Side-chain replacements in a nanobody directed at an archaeal HEPN domain

The target was a HEPN domain-containing protein from Euryarchaeota. Its site was largely helical, with flanking loops.

Target sequence: MFADAISEAYYAMFHAAKSLLALKDIYPKTHTGVVVQFGLQFVNEGLIEELYAKSFAKAQTKREIADYDIYYEPSKEEAESIVEDAERFLVRIKKAIDEMPKSRI

Starting nanobody sequence: QVQLVESGGGLVRTGGSLRLSCAASGSTFRLYMVKWYRQAPGLQREWIATIIVRGPIYYASSVEGRFTGSRENEETVYLYLNNLEPEDTAVYYCEVIFESDGDSYWGQGTQVTVSS

The two are predicted to dock like this:
């Protein structure tokens, strides 16, 4: 149950990051590629605050752990923290998309 | 070409310590992530730690508190194995992801053997 919430939070972040990267014509081949390119293209360039790359990487890692470790049982608090991170991430990405030049193709 | 080498394995007694290293070369990109796994004979490979080079470090429940990840530079990551027990006997592997496109590279493994 809580593992499903973590997965849903991650996928929401993943798709938002893909949409932002597509505005720069960047289409990573893998899930990890999306996380890496988001950091390089937006965070390292100073366009988006570093905490969002950390939240994204955390969500990715926790999703992997929840998928592969049958003895891992995320707590309610852990799942809620990641869901909250995802909500903040989505708001930030929407703002970043709105800030991109409209002539950007 | 990318070259990835694990080292630091060996034979130790119960309660002993080892330092494993995962060294990568041949890439112009910085390390993003290093994952450590181990595989004992006849068992499935087990994830044991994920080191995000500029972020947090995560551990499997089986090793938390005893194993510590460290990131010394852009090309080398360490895993300190403390309070070793015979159940920690395995081949230890690292998987390295660079800040390029998220592709992974694997080392050959290093043997850790813990005797009574």
């Amino acid at each position: 149950m809580f593992a499903d919430a973590i997965s849903e939070a991650y996928y929401a972040m993943f798709h938002a990051a893909k949409s932002l990267l597509a505005l720069k014509d960047i289409y990573p081949k893998t899930h990890t590629g999306v996380v890496v390119q988001f950091g390089l293209q937006f965070v390292n360039e100073g366009l988006i605050e570093e905490l969002y790359a950390k939240s994204f990487a955390k969500a990715q890692t926790k999703r992997e752990i929840a998928d592969y470790d049958i003895y891992y049982e995320p707590s309610k608090e852990e799942a809620e923290s990641i869901v909250e991170d995802a909500e903040r991430f989505l708001v930030r990405i929407k703002k970043a998309i709105d800030e991109m030049p409209k002539s950007r193709i | 070409q990318v070259q990835l080498v694990e080292s630091g394995g060996g034979l130790v007694r119960t309660g002993g310590s080892l330092r494993l290293s995962c060294a990568a070369s041949g890439s112009t990109f910085r390390l993003y992530m290093v994952k450590w796994y181990r595989q004992a004979p006849g068992l499935q490979r087990e994830w044991i730690a994920t080191i995000i080079v500029r972020g947090p470090i995560y551990y499997a429940s089986s090793v938390e508190g005893r194993f510590t990840g460290s990131r010394e530079n852009e090309e080398t990551v360490y895993l300190y194995l403390n309070n070793l027990e015979p159940e920690d006997t395995a081949v230890y592997y690292c998987e390295v992801i660079f800040e390029s496109d998220g592709d992974s590279y694997w080392g050959q493994g290093t043997q850790v053997t813990v005797s009574s």

Residues were numbered sequentially along each chain, not by an antibody scheme. The site included helical target residues from T32 to L40 and from A57 to Y68, together with loop residues such as K29, T30 and D69. All structures and binding outcomes were computed, and none was tested by experiment. Each candidate was compared with its parent, the best design up to that point.

Candidate 1. K35A removed the binder's CDR1 lysine that paired with target E64, and S100Y enlarged a CDR3 serine whose backbone hydrogen-bonded to target Q37. Together they left the predicted hold on the target looser. No reliable binding mode emerged. The lost charge pair or the bulky ring could have been responsible.

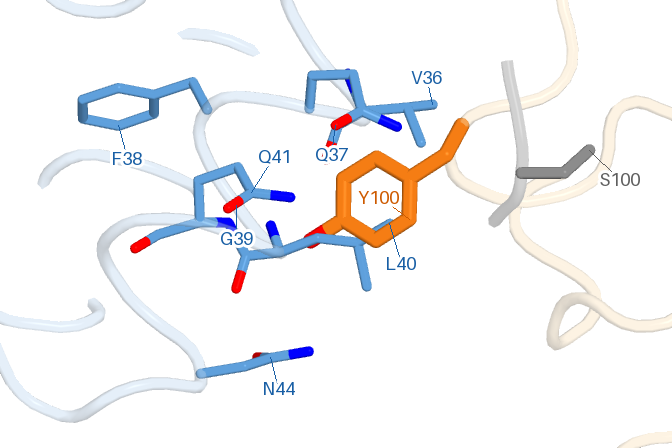
S100Y overlaid on the parent's pose near target V36, Q37 and L40, with the old side chain gray, the new one orange and target residues blue. The close-ups each come from a single predicted structure, whose polar contacts are dashed; the text counts only contacts that most of the models share.

Candidate 2. Y32W altered the binder's CDR1 tyrosine, which lay against target T32 and V36, while G102S altered a CDR3 glycine that grazed the same patch. With both made, the binder was predicted to bind worse. Its placement became uncertain, perhaps because both replacements added volume over one small area.

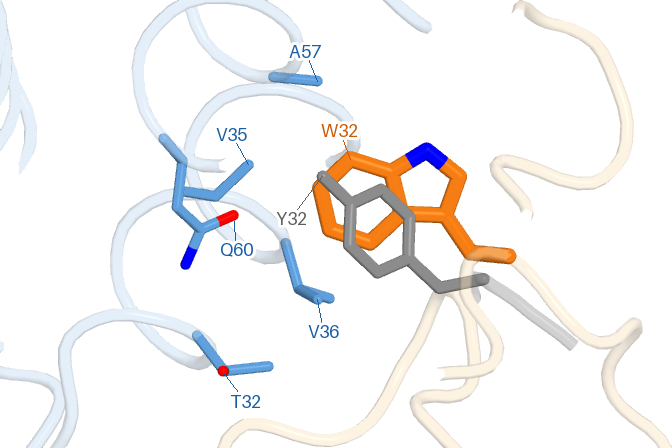
Y32W beside target T32, V35 and V36.

Candidate 3. Y32V shortened the same binder tyrosine, and T50G removed a CDR2 side chain that rested on target T61. Their effect on predicted binding was to reduce it. The complex could not be modelled with confidence, plausibly because packing surface had been withdrawn from both helical stretches.

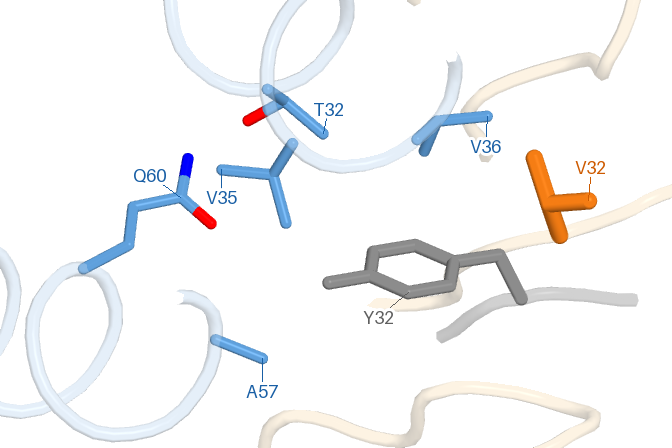
Y32V beside target T32, V35 and V36.

Candidate 4. L31I changed a binder CDR1 residue with no persistent target contact, and S100T added a methyl group to the serine bonded through its backbone to target Q37. The pair was a predicted improvement and became the parent. Binder I31 still made no lasting contact, and T100 kept the backbone bond. The contacts did not explain the gain, although β-branched residues may have steadied the loops.

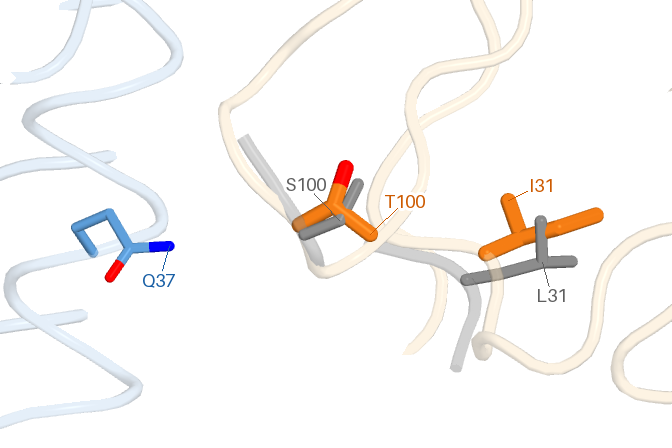
S100T and L31I, with target Q37.

Candidate 5. M33I replaced a binder CDR1 methionine that brushed target Q60 and T61. It seemed to diminish predicted affinity sharply, and no dependable pose remained. This lone replacement showed that a lightly contacting position could still matter. Isoleucine branches close to the backbone and may have fitted poorly where a flexible, unbranched chain had lain.

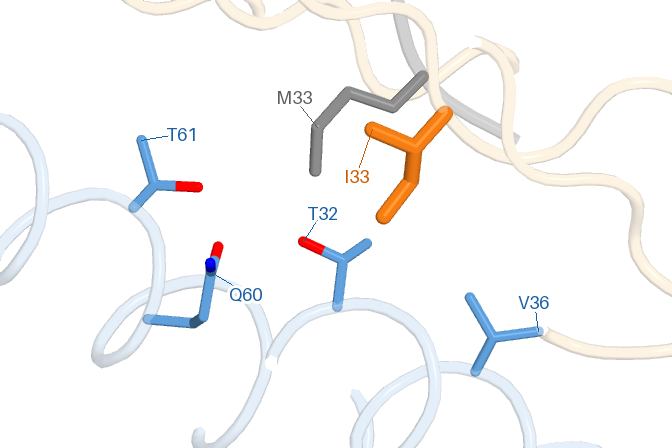
M33I near target T32, Q60 and T61.

Candidate 6. T100L replaced the binder threonine whose backbone bonded to target Q37, and G102N replaced the glycine skimming target T30, T32 and G33. They left the modelled hold far looser. The nanobody had no well-defined position, possibly because CDR3 lay too near the target to accommodate both larger residues.

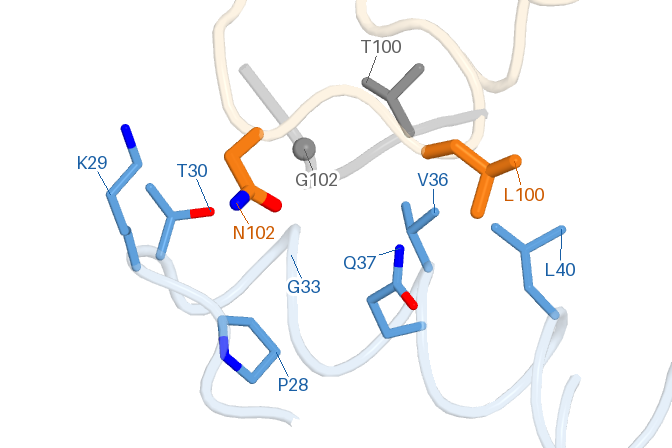
G102N and T100L overlaid on the parent's pose, near target T30, G33 and Q37.

Candidate 7. D101Q neutralized a binder CDR3 aspartate in light contact with target P28, K29, T30, G33 and Q37. The binder was predicted to bind about equally well, and the parent was retained. The glutamine kept those glancing contacts and also reached target Y27. A negative charge was apparently dispensable here, despite the nearby target K29.

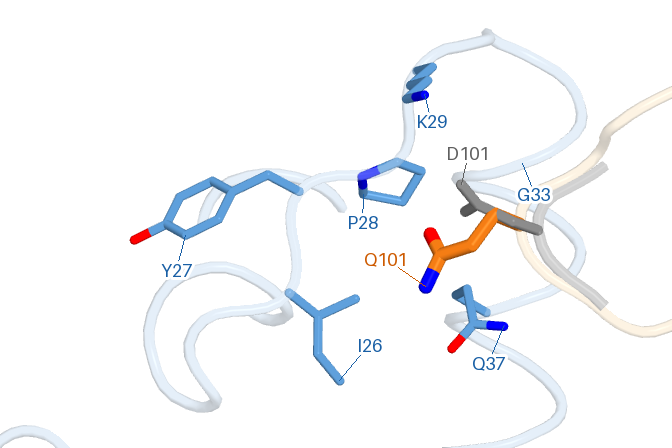
D101Q near target Y27, P28, K29 and Q37.

Candidate 8. Y58E replaced the binder's CDR2 tyrosine, which covered target T61, K62 and I65, and T100W replaced the threonine beside target Q37. The combination greatly reduced predicted binding and yielded no trustworthy pose. Glutamate might in principle pair with target K62, but it offers little of a ring's packing surface. The tryptophan may also have crowded the helix.

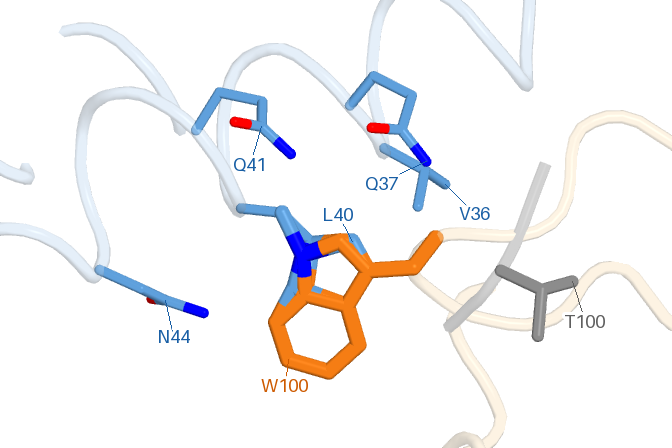
T100W near target V36, Q37 and L40.

Candidate 9. T100V exchanged a hydroxyl for a methyl at the binder position bonded to target Q37, and G102S added a side chain next to target T30, T32 and G33. This was a large predicted regression, with no settled binding mode. Valine nearly matches threonine in shape, so suspicion fell on the lost polarity or the lost glycine. G102S had also been present in candidate 2, but was never tested alone.

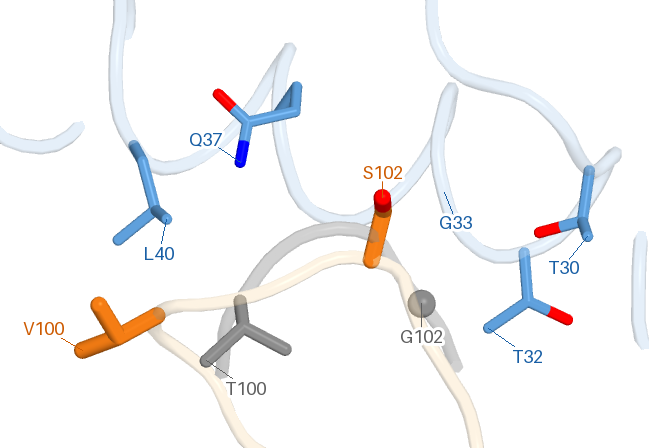
T100V and G102S near target T30, G33 and Q37.

Candidate 10. D101T and D103F replaced the binder's CDR3 aspartates, the first lying loosely along target P28 to T30, G33 and Q37, the second just reaching target K29. They appeared to lower computed affinity severely, leaving the pose unresolved. Since D101Q had been tolerated, lost charge at binder position 101 was an unlikely sole cause. Branching there, or a hydrophobic ring at 103, may have disturbed the loop.

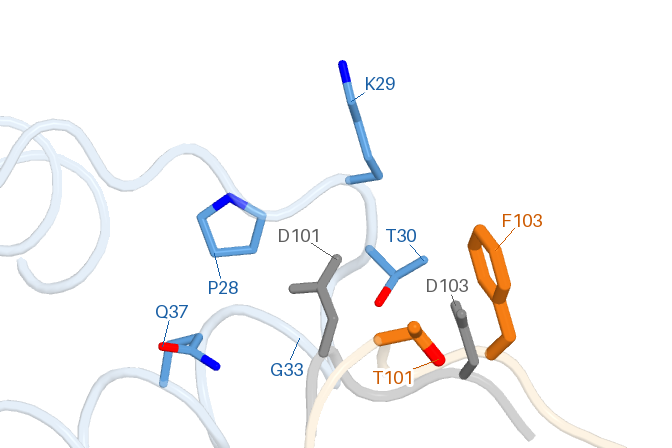
D101T and D103F near target K29, T30 and Q37.

Candidate 11. M33A truncated the binder methionine near target Q60 and T61, and T100G removed the side chain of the residue bonded to target Q37. The predicted grip became much weaker, and no credible complex was obtained. Alanine may have left a gap under CDR1, while glycine may have loosened CDR3.

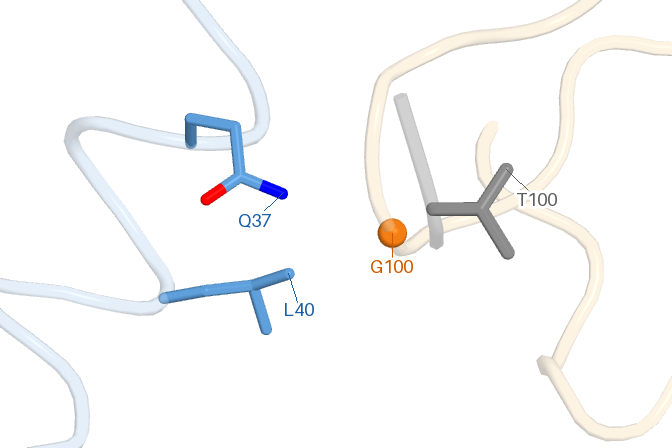
T100G near target Q37 and L40.

Candidate 12. Y32W and Y58Q replaced the binder tyrosines lying on target T32 and V36 and on target T61, K62 and I65, respectively. With both made, the binder was expected to bind far worse. It could not be placed reliably. The result was consistent with these rings anchoring the two sides of the site, but did not separate their contributions.

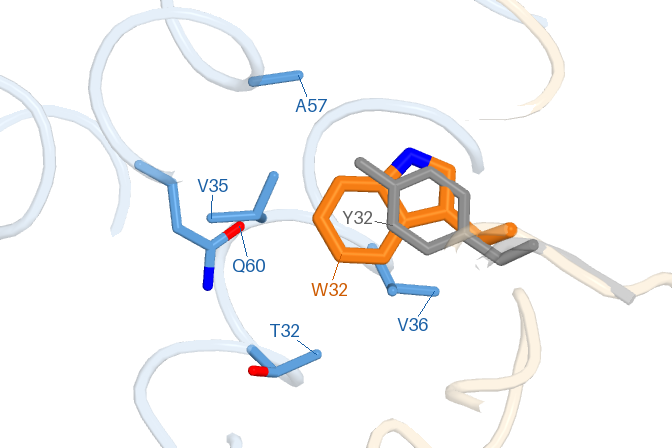
Y32W near target T32, V36 and Q60.

Candidate 13. D101E lengthened the binder aspartate near target K29 and Q37, and G102E replaced the glycine beside target T30, T32 and G33. The effect on modelled binding was a steep reduction, without a convincing pose. Adjacent glutamates may have repelled each other, or the space occupied by glycine may have been too narrow for a long, charged chain.

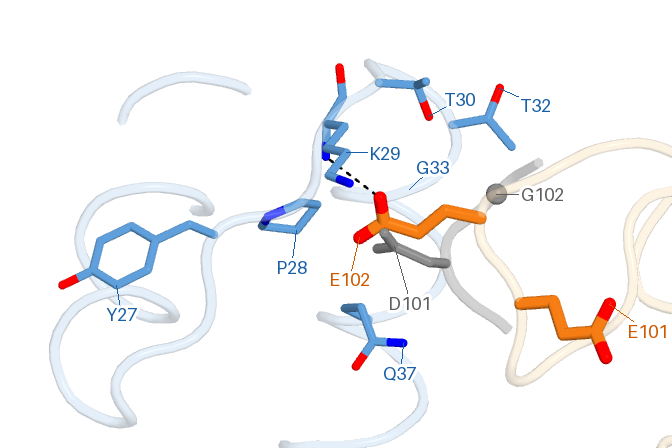
G102E and D101E near target K29, T30, T32 and G33.

Candidate 14. M33K replaced the binder methionine that brushed target Q60 and T61, and I97H replaced a CDR3 isoleucine in marginal contact with target T32. The pair was a predicted improvement and was carried forward. Binder K33 packed against target T32, hydrogen-bonded to it and formed a salt bridge with target E64. Binder H97 also packed on target T32, while the backbone bond from binder T100 to target Q37 disappeared. Lysine plausibly preserved methionine's unbranched reach while adding a complementary charge, although its share of the gain was not isolated.

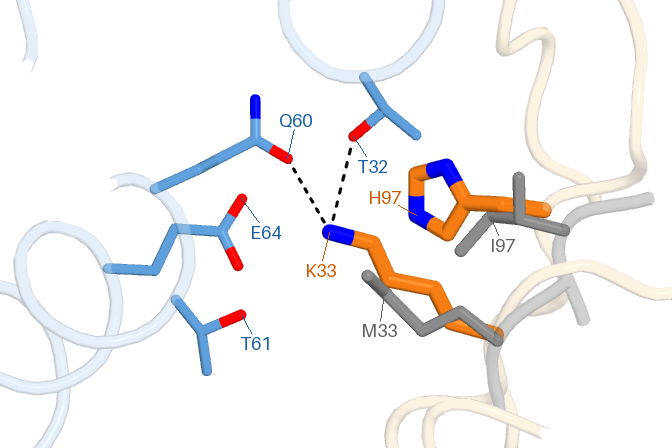
M33K and I97H near target T32, T61 and E64.

Candidate 15. I52F changed a binder CDR2 isoleucine that only grazed target T61. It seemed to enhance predicted affinity greatly, and the candidate became the parent. The ring packed on target A57 and T61, probably covering helix surface that the small alanine left accessible. The gain came despite lost packing between binder W47 and target D69, and between binder H97 and target T32.

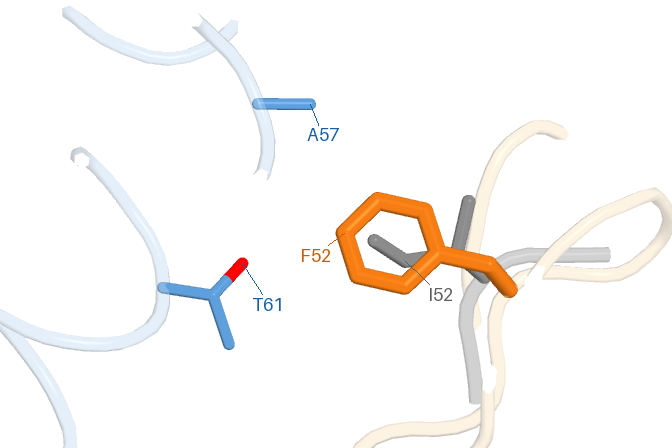
I52F beside target A57 and T61.

Candidate 16. T100N replaced the binder threonine, by then in only light contact with target G33, V36 and Q37. It left the predicted hold essentially as it was, and the parent was kept. Binder N100 restored the backbone hydrogen bond to target Q37, which suggested that this bond added little.

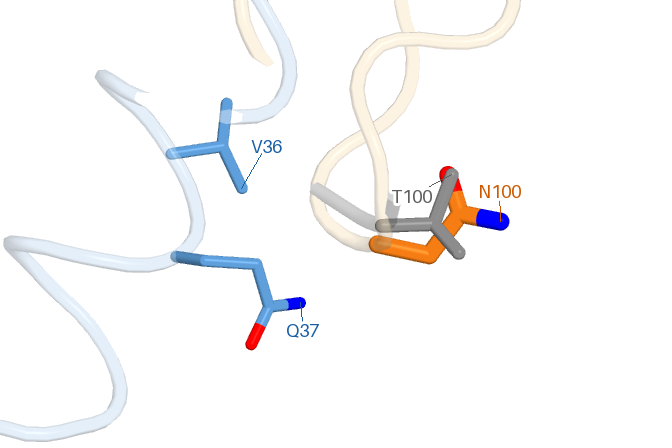
T100N beside target V36 and Q37.

Candidate 17. Y58G removed the binder ring lying across target T61, K62 and I65, and D101E extended the aspartate that skirted target K29, T30, G33 and Q37. The binder was predicted to bind much worse and lacked a reliable pose. Lost aromatic packing was a reasonable explanation, in keeping with candidates 8 and 12. However, D101E had also appeared in candidate 13 and could not be excluded.

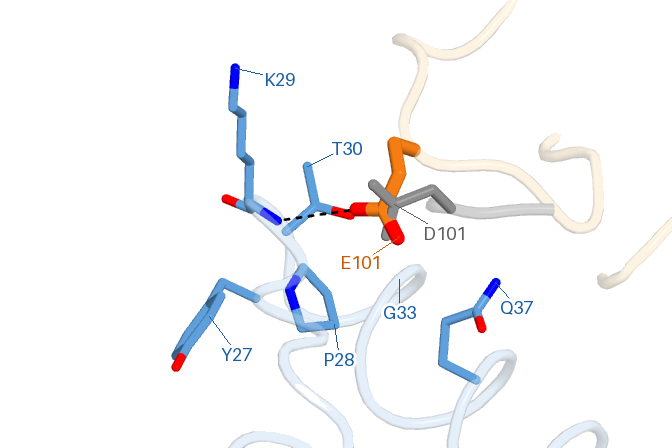
D101E near target K29, T30 and Q37.

Candidate 18. T100G, this time alone, removed the binder side chain lightly touching target G33, V36 and Q37. It reduced predicted binding. The glycine backbone bonded to target Q37 and binder W47 regained packing on target D69, but binder K35 lost a hydrogen bond to target Y68. Added flexibility in CDR3 may have allowed a less favorable seating. The pose survived, hinting that M33A had contributed to the larger loss in candidate 11, although the parents differed.

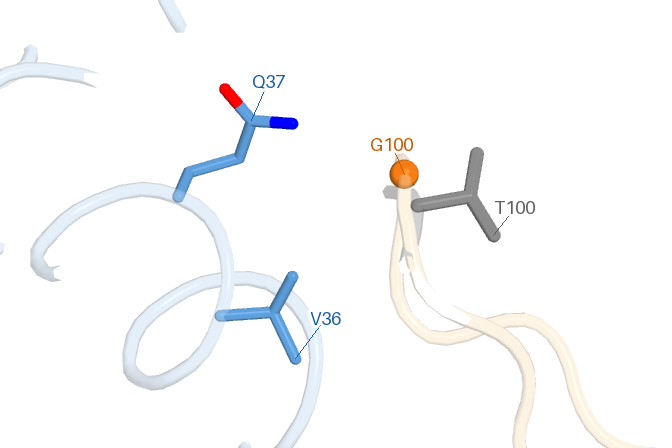
T100G beside target V36 and Q37.

The best design was candidate 15, which carried L31I, M33K, I52F, I97H and S100T and was predicted to bind far better than the starting nanobody, with a confidently modelled interface.

Final sequence: QVQLVESGGGLVRTGGSLRLSCAASGSTFRIYKVKWYRQAPGLQREWIATIFVRGPIYYASSVEGRFTGSRENEETVYLYLNNLEPEDTAVYYCEVHFETDGDSYWGQGTQVTVSS

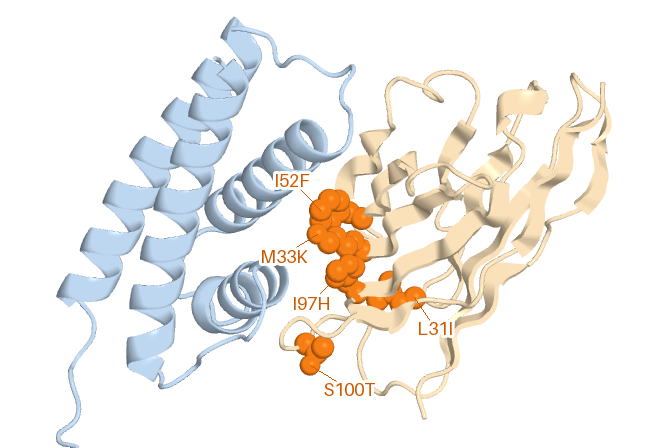
The final complex, with the target pale blue, the binder pale orange and side chains differing from the start shown as orange spheres.

The predictions favored aromatic packing on the target's helices: binder Y32 on target T32 and V36, F52 on target A57 and T61, Y58 on target T61, K62 and I65, and framework W47 on target I65 and Y68. Of these, F52 had the most direct support, since it was introduced alone. Long, positively charged side chains suited the polar region between the aromatic patches. In the final model, binder K33 hydrogen-bonded to target T32, and binder K35 paired with target E64 and hydrogen-bonded to target Y68. Framework S61 of the binder added hydrogen bonding to target D69.

In the binder's CDR3, the predictions favored a small polar residue, threonine or asparagine, at 100 and tolerated aspartate or glutamine at 101. They argued directly against isoleucine at binder position 33 and glycine at 100. On the weaker evidence of paired replacements, they also disfavored changing binder Y32, K35, Y58 or G102, or placing hydrophobic residues at 100 or 103.